# Side-chain swaps in a minibinder against a Panacea domain protein

The target was a Panacea domain-containing protein from Thiotrichales.

Target sequence: MTHPFVFNIKKAIEAILYIAASVEQPSFDRICKIMYFADKQHLEKYGRFICGDNYIAMKDGPIPSGMYDLLKSDSTKQNFRVQDEFLIHLLRAAQLDYFSESDLECLKQASQLSIQELSKDLSWQTVDENDYIKIEQIIATFSDAESLLDYLCEPCYSL

Starting binder: MKLEEVKELKIKILRLKSGYIAADFLFIDENGEILDEVNASLTEEELERALEKYKDIPNIIFVR

Predicted starting complex, target first:
């Protein structure tokens, strides 16, 4: 199916700041893995992604394409800076009022995990490198997979 | 978005096995233009409060 969410740039910036403040080594890789784990958990439990991002299958794992662009972008320099080895240096705290309680639950839980724990889910590896990971592929193991897919496929504005 | 501009509210819900409710709220003006769309994750109590909040919208439609 077509990606069912609209990417929220402002919320994604706050998510970068929140995650980077929550871990000792806030690398691009670590932040992306945390975001995928949090989004997959949030989708299963609450029926949506946190920031609405679209994931690309890369060699080292799923990459949140919108968030990754923000991590690379010079236009985010007033919020954080990128140091050597792609580590994030915070210039301000995250504005938590962008997040629901469920958003923060999932971000916090994912931020407490090691890289090994974050990397246990290999279901995305069936997706060709550089391809978008379809929602069907992410939810394939969910007990609610069929009903959730039907819910996401039928936008409210269609007749 | 100003609530008085809303003439139609379309609501799609799914009750998940987690016990939470996925809900998509689509707010539409008198010309059929989308004013806002909200994707929410709600308890039953939060859904009841949301419906009470929006009760004065002239046309509320639950979609599948």
């Amino acid at each position: 199916m077509t990606h069912p969410f609209v990417f929220n740039i402002k919320k994604a910036i706050e998510a970068i700041l929140y995650i980077a403040a929550s871990v000792e080594q806030p690398s691009f890789d670590r932040i992306c893995k945390i975001m995928y784990f949090a989004d997959k958990q949030h989708l299963e439990k609450y029926g949506r992604f946190i920031c609405g991002d679209n994931y690309i299958a890369m060699k080292d794992g799923p990459i949140p394409s919108g968030m990754y662009d923000l991590l690379k972008s010079d236009s985010t320099k007033q919020n954080f800076r990128v140091q050597d080895e792609f580590l994030i240096h915070l210039l301000r705290a995250a504005q938590l009022d962008y997040f629901s309680e469920s958003d923060l639950e999932c971000l916090k839980q994912a931020s407490q995990l090691s890289i090994q724990e974050l990397s246990k889910d290999l279901s995305w590896q069936t997706v060709d490198e550089n391809d978008y990971i379809k929602i069907e592929q992410i939810i394939a193991t969910f007990s609610d997979a069929e009903s959730l897919l039907d819910y996401l496929c039928e936008p409210c504005y269609s007749l | 978005m100003k609530l008085e501009e809303v003439k139609e509210l379309k609501i799609k819900i799914l009750r998940l096995k987690s016990g939470y409710i996925a809900a998509d709220f689509l707010f539409i003006d008198e010309n059929g233009e989308i004013l806002d769309e909200v994707n929410a994750s709600l308890t039953e109590e939060e859904l009841e409060r949301a419906l009470e909040k929006y009760k004065d919208i002239p046309n509320i439609i639950f979609v599948r």

Every structure and every change in binding described here was computed, not measured.

1. The predicted outcome for tyrosine in place of binder Ile13 was a wash. Either side chain only grazed target Tyr151 from the binder's first strand, so the ring apparently added little.

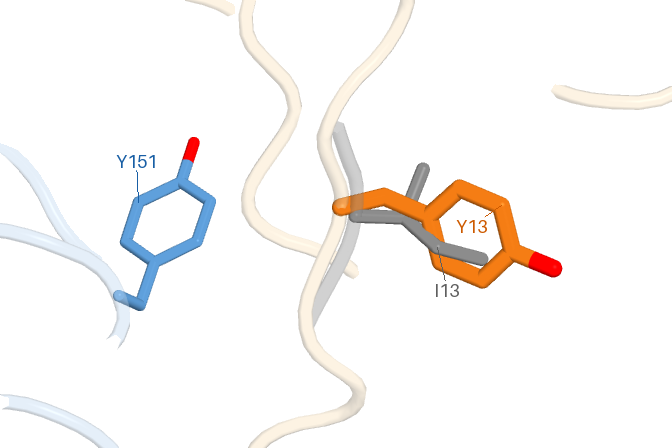
Tyrosine in place of Ile13 near target Tyr151, with old side chains gray, new ones orange and target residues blue. Throughout, dashed lines are the polar contacts of just the one model drawn; some don't hold up in repeat predictions, and the text doesn't count them.

2. The variant with valine in place of Ile13, isoleucine in place of Ala22 and tyrosine in place of Asn39 looked like a step backward in the prediction. Ile22 reached target Gly47, while Tyr39 met target Phe5 and Tyr151 and hydrogen-bonded to Gly47. However, the backbone hydrogen bond to Tyr151 shifted from binder Ala23 to Lys12, so the added bulk may have disturbed the fit.

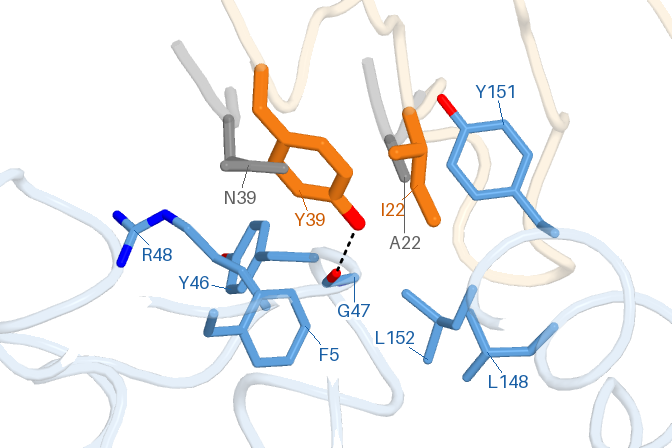
Isoleucine in place of Ala22 and tyrosine in place of Asn39, with target Phe5, Gly47 and Tyr151.

3. With valine in place of Leu14, lysine in place of Leu16 and serine in place of Ala22, the modelled complex was far looser, with no dependable pose. Leu14 had rested against target Ser147, Leu148 and Tyr151, Leu16 against target Tyr46, and Ala22 against Tyr151. Shortening or polarizing these nonpolar side chains plausibly undermined the interface.

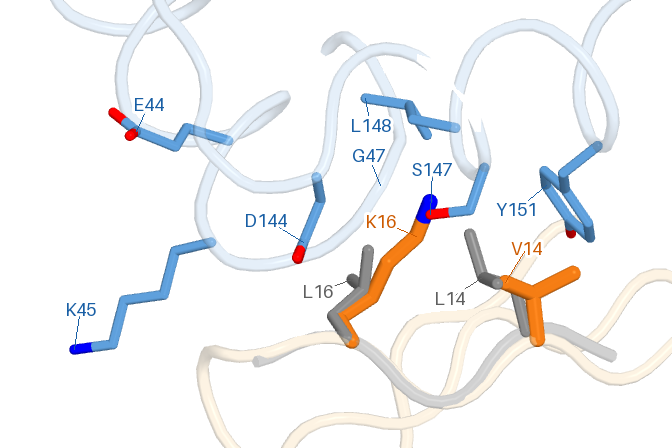
Valine in place of Leu14 and lysine in place of Leu16, laid onto the earlier pose near target Gly47, Leu148 and Tyr151.

4. Glycine in place of Ser18 made the binder far inferior in predicted binding. This loop serine had touched target Lys45 and hydrogen-bonded to its backbone, whereas glycine held no lasting contact. The lost bond, perhaps with a floppier loop, was the likely cause.

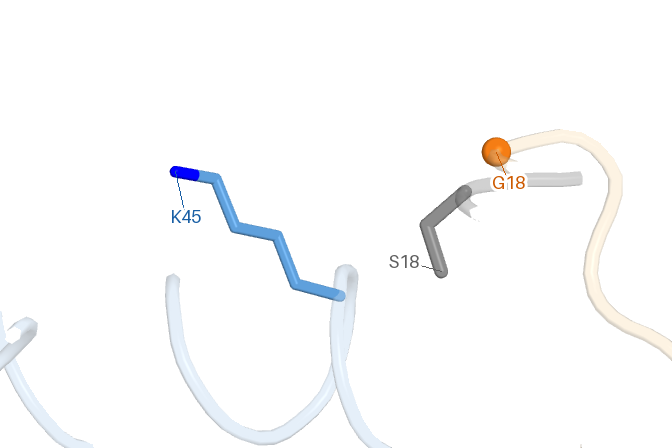
Glycine in place of Ser18, beside target Lys45.

5. Alanine in place of Lys10, phenylalanine in place of Leu14 and threonine in place of Leu26 together seemed to hurt modelled binding. Phe14 kept leucine's partners, but Ala10 and Thr26 only brushed target Cys156, and Thr26 lost target Tyr157. Binder Lys17 also lost its backbone hydrogen bond to target Asp144. No single swap could be blamed.

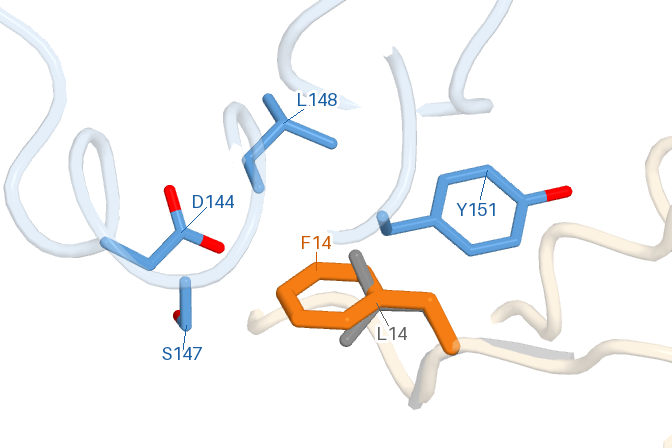
Phenylalanine in place of Leu14, with target Asp144, Ser147, Leu148 and Tyr151.

6. With arginine in place of both Lys2 and Lys12, and phenylalanine in place of Leu16, predicted binding was sharply reduced and the pose became uncertain. Lys2 had made no stable contact, but Lys12 had hydrogen-bonded to the backbone of target Tyr151 and Glu154, and Leu16 had lain against target Tyr46. Larger side chains may have crowded either site.

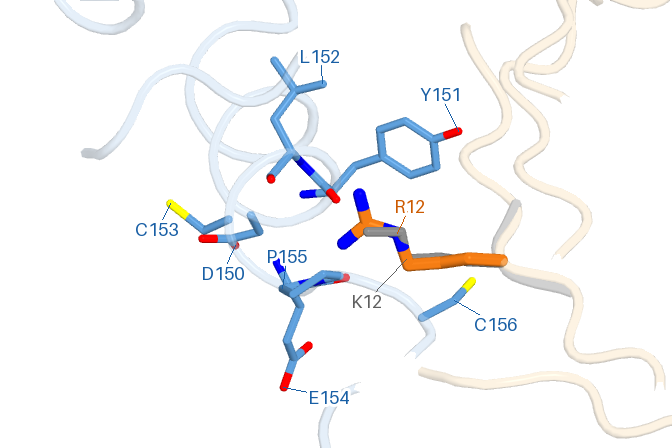
Arginine in place of Lys12, laid onto the earlier pose near target Tyr151, Glu154 and Cys156.

7. The computed outcome for valine in place of Ile11, leucine in place of Lys12 and methionine in place of Asp24 was essentially no change. Leu12 gave up lysine's hydrogen bonds but lay against target Tyr151, Glu154 and Cys156. Met24 packed against target Pro4 and Tyr151, and Val11 lost a marginal contact. Nonpolar packing may have offset the missing bonds.

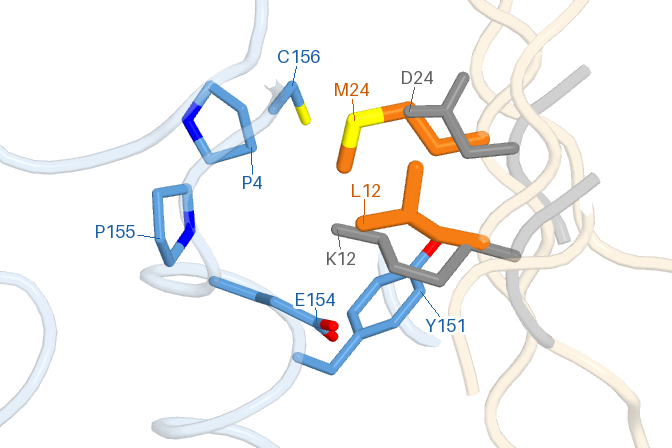
Leucine in place of Lys12 and methionine in place of Asp24, with target Pro4, Tyr151, Glu154 and Cys156.

8. Glutamine in place of Asp24 looked like an improvement in the prediction. On the second strand, it kept the backbone hydrogen bond to target Tyr151, added packing there, and hydrogen-bonded to the backbone of target Cys156. Longer and uncharged, glutamine can donate a hydrogen bond where aspartate normally cannot, which probably helped. This became the best design so far.

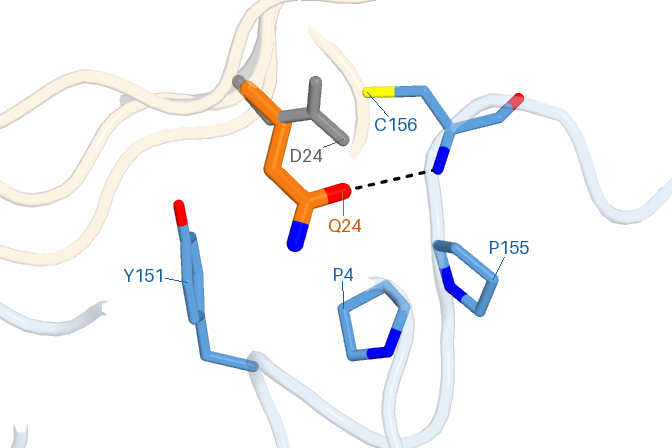
Glutamine in place of Asp24, with target Tyr151, Pro155 and Cys156.

9. With asparagine in place of Lys12, proline in place of Leu14 and phenylalanine in place of Tyr20, the complex was predicted to be much looser, with no reliable pose. Lys12 and Leu14 had both engaged target Tyr151, and Tyr20 had met target Tyr46. Proline, which lacks a backbone NH and fits strands poorly, was a natural but untested suspect.

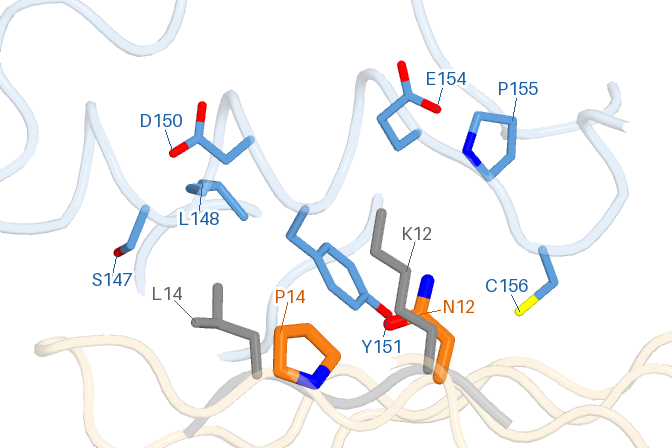
Asparagine in place of Lys12 and proline in place of Leu14, laid onto the earlier pose near target Leu148, Tyr151 and Glu154.

10. Aspartate in place of Leu16, with isoleucine in place of both Leu26 and Glu37, left modelled binding far below that of the best design so far. No credible pose emerged. Leu26 and Glu37 had touched target Tyr157, and Leu16 target Tyr46 and Asp144, so Asp16 may have traded nonpolar packing for charge repulsion.

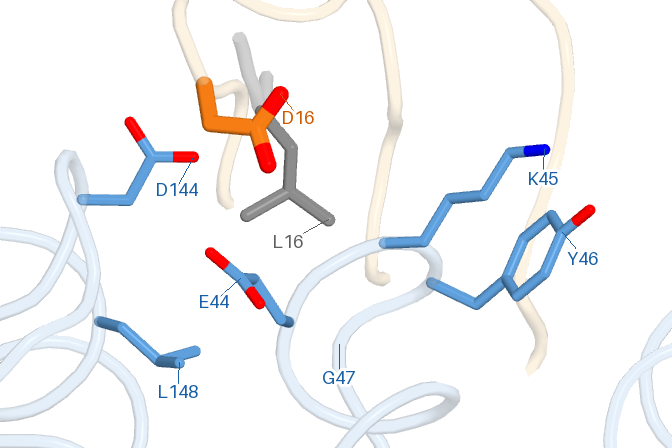
Aspartate in place of Leu16, laid onto the earlier pose near target Tyr46 and Asp144.

11. Arginine in place of Lys10 seemed not to matter for predicted binding. It settled against target Cys156, which lysine had only skimmed, but this was apparently too little to count. The swap was not kept.

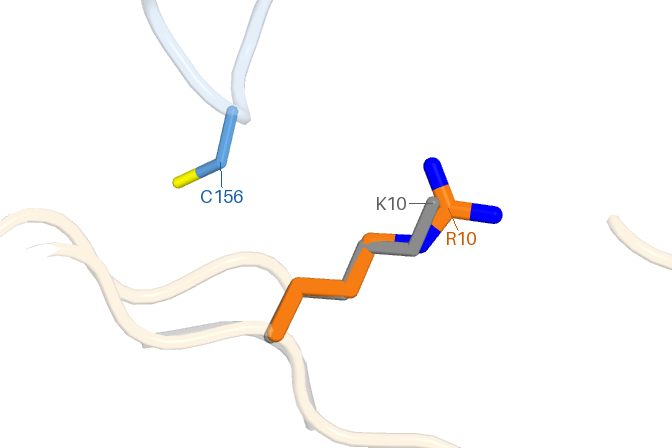
Arginine in place of Lys10, beside target Cys156.

12. With arginine in place of Lys12, asparagine in place of Ser18 and methionine in place of Ile34, computed binding fell steeply. Arg12 hydrogen-bonded to the backbone of target Asp150 instead of Glu154, still holding Tyr151. Asn18 kept the bond to target Lys45, and Met34 stayed peripheral. Binder Leu16 and Lys17 lost contacts with target Asp144, but these changes did not clearly explain so large a drop.

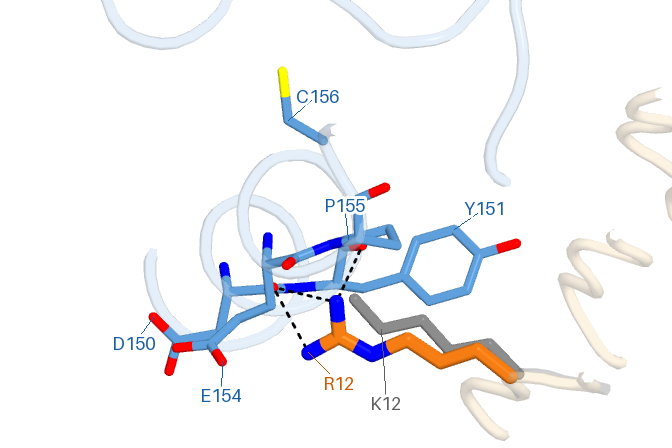
Arginine in place of Lys12, with target Asp150, Tyr151 and Glu154.

13. The predicted outcome for arginine in place of both Lys10 and Glu37, with asparagine in place of Ser18, was a gain. Arg10 reached target Cys156 and Leu159, and Arg37, on the third strand, added a hydrogen bond to target Tyr157. Asn18 and the lost Asp144 contacts recurred here, so neither alone seemed to explain the previous drop. Arginine may suit this acidic target tail, though no swap could be credited separately. All three were carried forward.

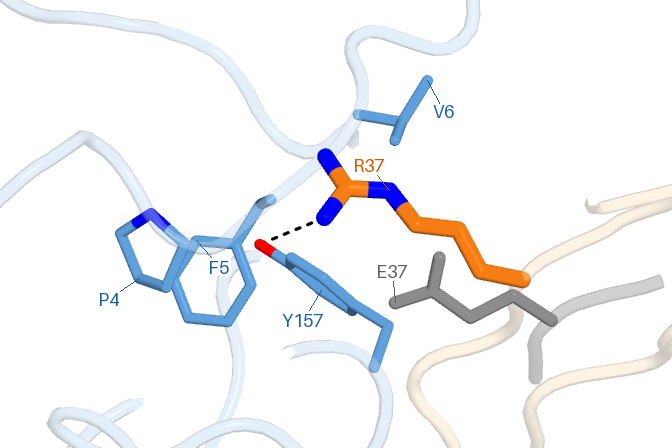
Arginine in place of Glu37, with target Val6 and Tyr157.

14. The variant with aspartate in place of Glu5, alanine in place of Leu26 and glutamate in place of Asp36 looked like a step forward in the model. Positions 5 and 36 stayed off the interface. Ala26 kept target Tyr157 but released target Cys156, while binder Gln24 gained packing with Cys156 and binder Ile34 with Tyr157. The smaller side chain may have let the target's tail settle closer. This became the best design so far.

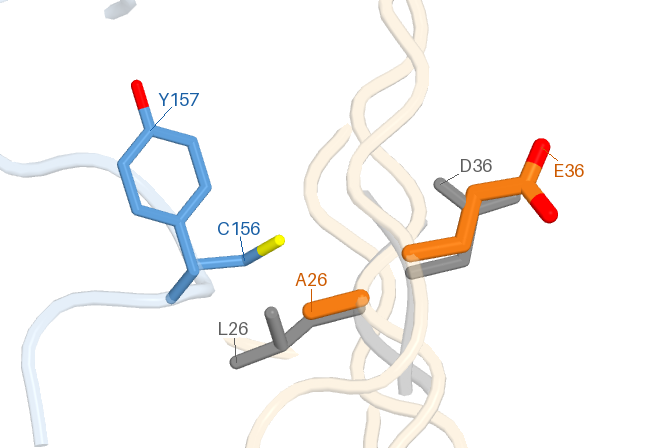
Alanine in place of Leu26 and glutamate in place of Asp36, with target Cys156 and Tyr157.

15. With isoleucine in place of Leu16, glycine in place of Ala23 and glutamine in place of Asn39, the predicted complex was far looser and could not be placed with confidence. Leu16 had met target Tyr46, Ala23's backbone had bonded to target Tyr151, and Asn39 had touched target Phe5 and Arg48. Glycine may have loosened the second strand, or the reshaped side chains may have fitted poorly.

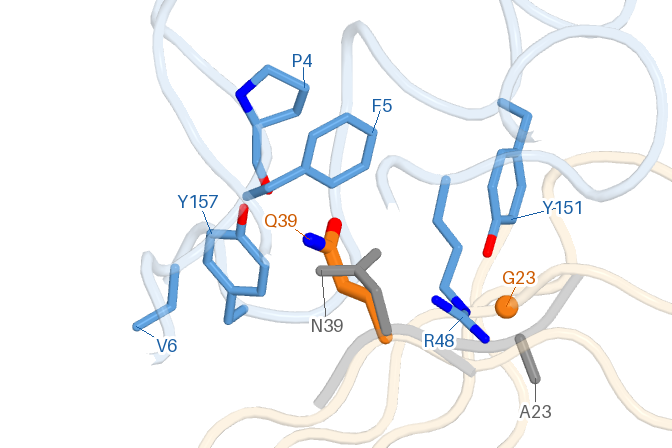
Glycine in place of Ala23 and glutamine in place of Asn39, laid onto the earlier pose near target Phe5, Arg48 and Tyr151.

16. Glutamate in place of both Ile11 and Val63, with methionine in place of Leu16, made the binder much inferior in the prediction, leaving its pose unresolved. Val63 had packed against target Cys156, Ile11 had grazed it, and Leu16 had met target Tyr46. Charges at these nonpolar strand positions could have harmed the fold as well as the interface.

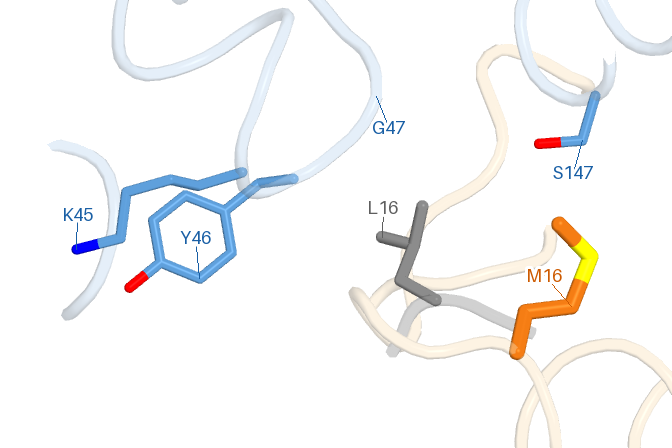
Methionine in place of Leu16, laid onto the earlier pose near target Tyr46.

17. Tryptophan in place of Lys12, with isoleucine in place of both Leu14 and Ala26, seemed to hurt computed binding badly. Trp12 spread over target Tyr151 and Glu154 through Cys156 but lacked lysine's hydrogen bonds. Ile14 lost target Ser147 and Leu148, Ile26 lost target Tyr157, and binder Ala22 lost its backbone bond to Tyr151. The large ring evidently could not compensate.

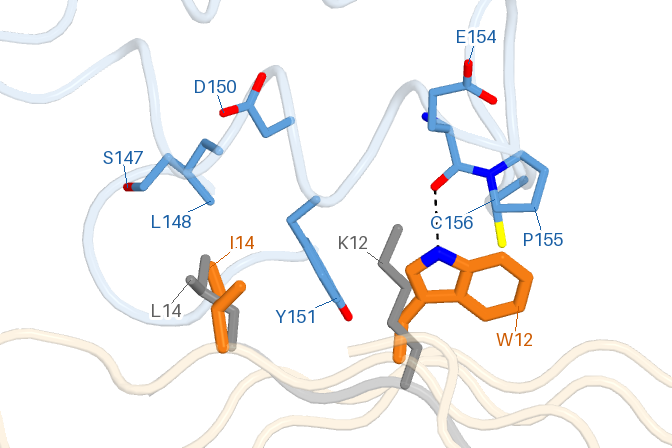
Tryptophan in place of Lys12 and isoleucine in place of Leu14, with target Ser147, Leu148, Tyr151 and Glu154.

18. With methionine in place of Tyr20, predicted binding was reduced. Both lay against target Tyr46, so the contacts offered no explanation, though a rigid ring may suit that aromatic neighbour better than a flexible chain.

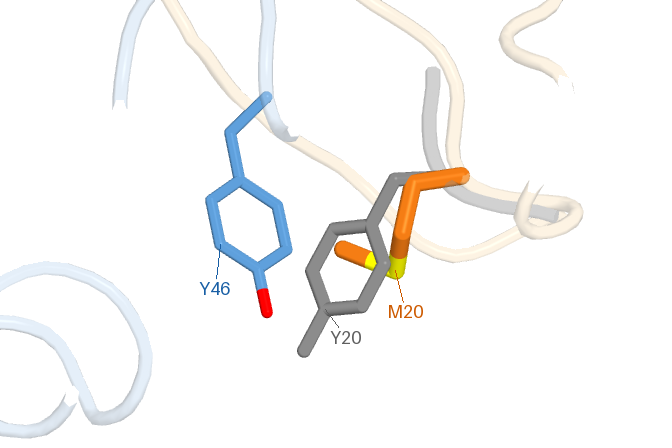
Methionine in place of Tyr20, beside target Tyr46.

The best design overall was variant 14, carrying Asp5, Arg10, Asn18, Gln24, Ala26, Glu36 and Arg37. Its modelled interface was confident, and its predicted binding far exceeded that of the start.

Final binder: MKLEDVKELRIKILRLKNGYIAAQFAFIDENGEILERVNASLTEEELERALEKYKDIPNIIFVR

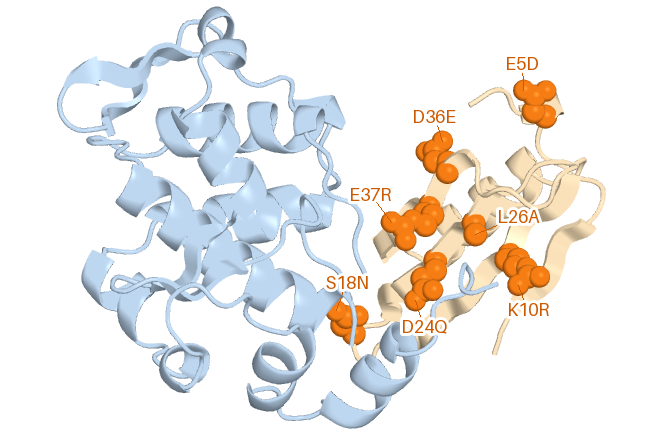
The final complex, with the target pale blue, the binder pale orange and side chains that differ from the start as orange spheres.

The predictions favored a binder that surrounded target Tyr151, using Leu14 for nonpolar packing, Lys12 for hydrogen bonds to the target backbone, and the main chain of binder residues 22 to 24. Near target Lys45 and Tyr46, they favored Leu16, an aromatic ring at binder position 20 and a small hydrogen-bonding side chain at 18. Along target Cys156 and Tyr157, the clearest preference was glutamine at binder position 24, while small Ala26 and long, basic Arg10 and Arg37 helped only as parts of combinations.

The single swaps argued against glycine at binder position 18 and methionine at 20. Every variant that replaced Leu14 or Leu16, or put arginine or tryptophan at 12, also fared worse, although always alongside other swaps.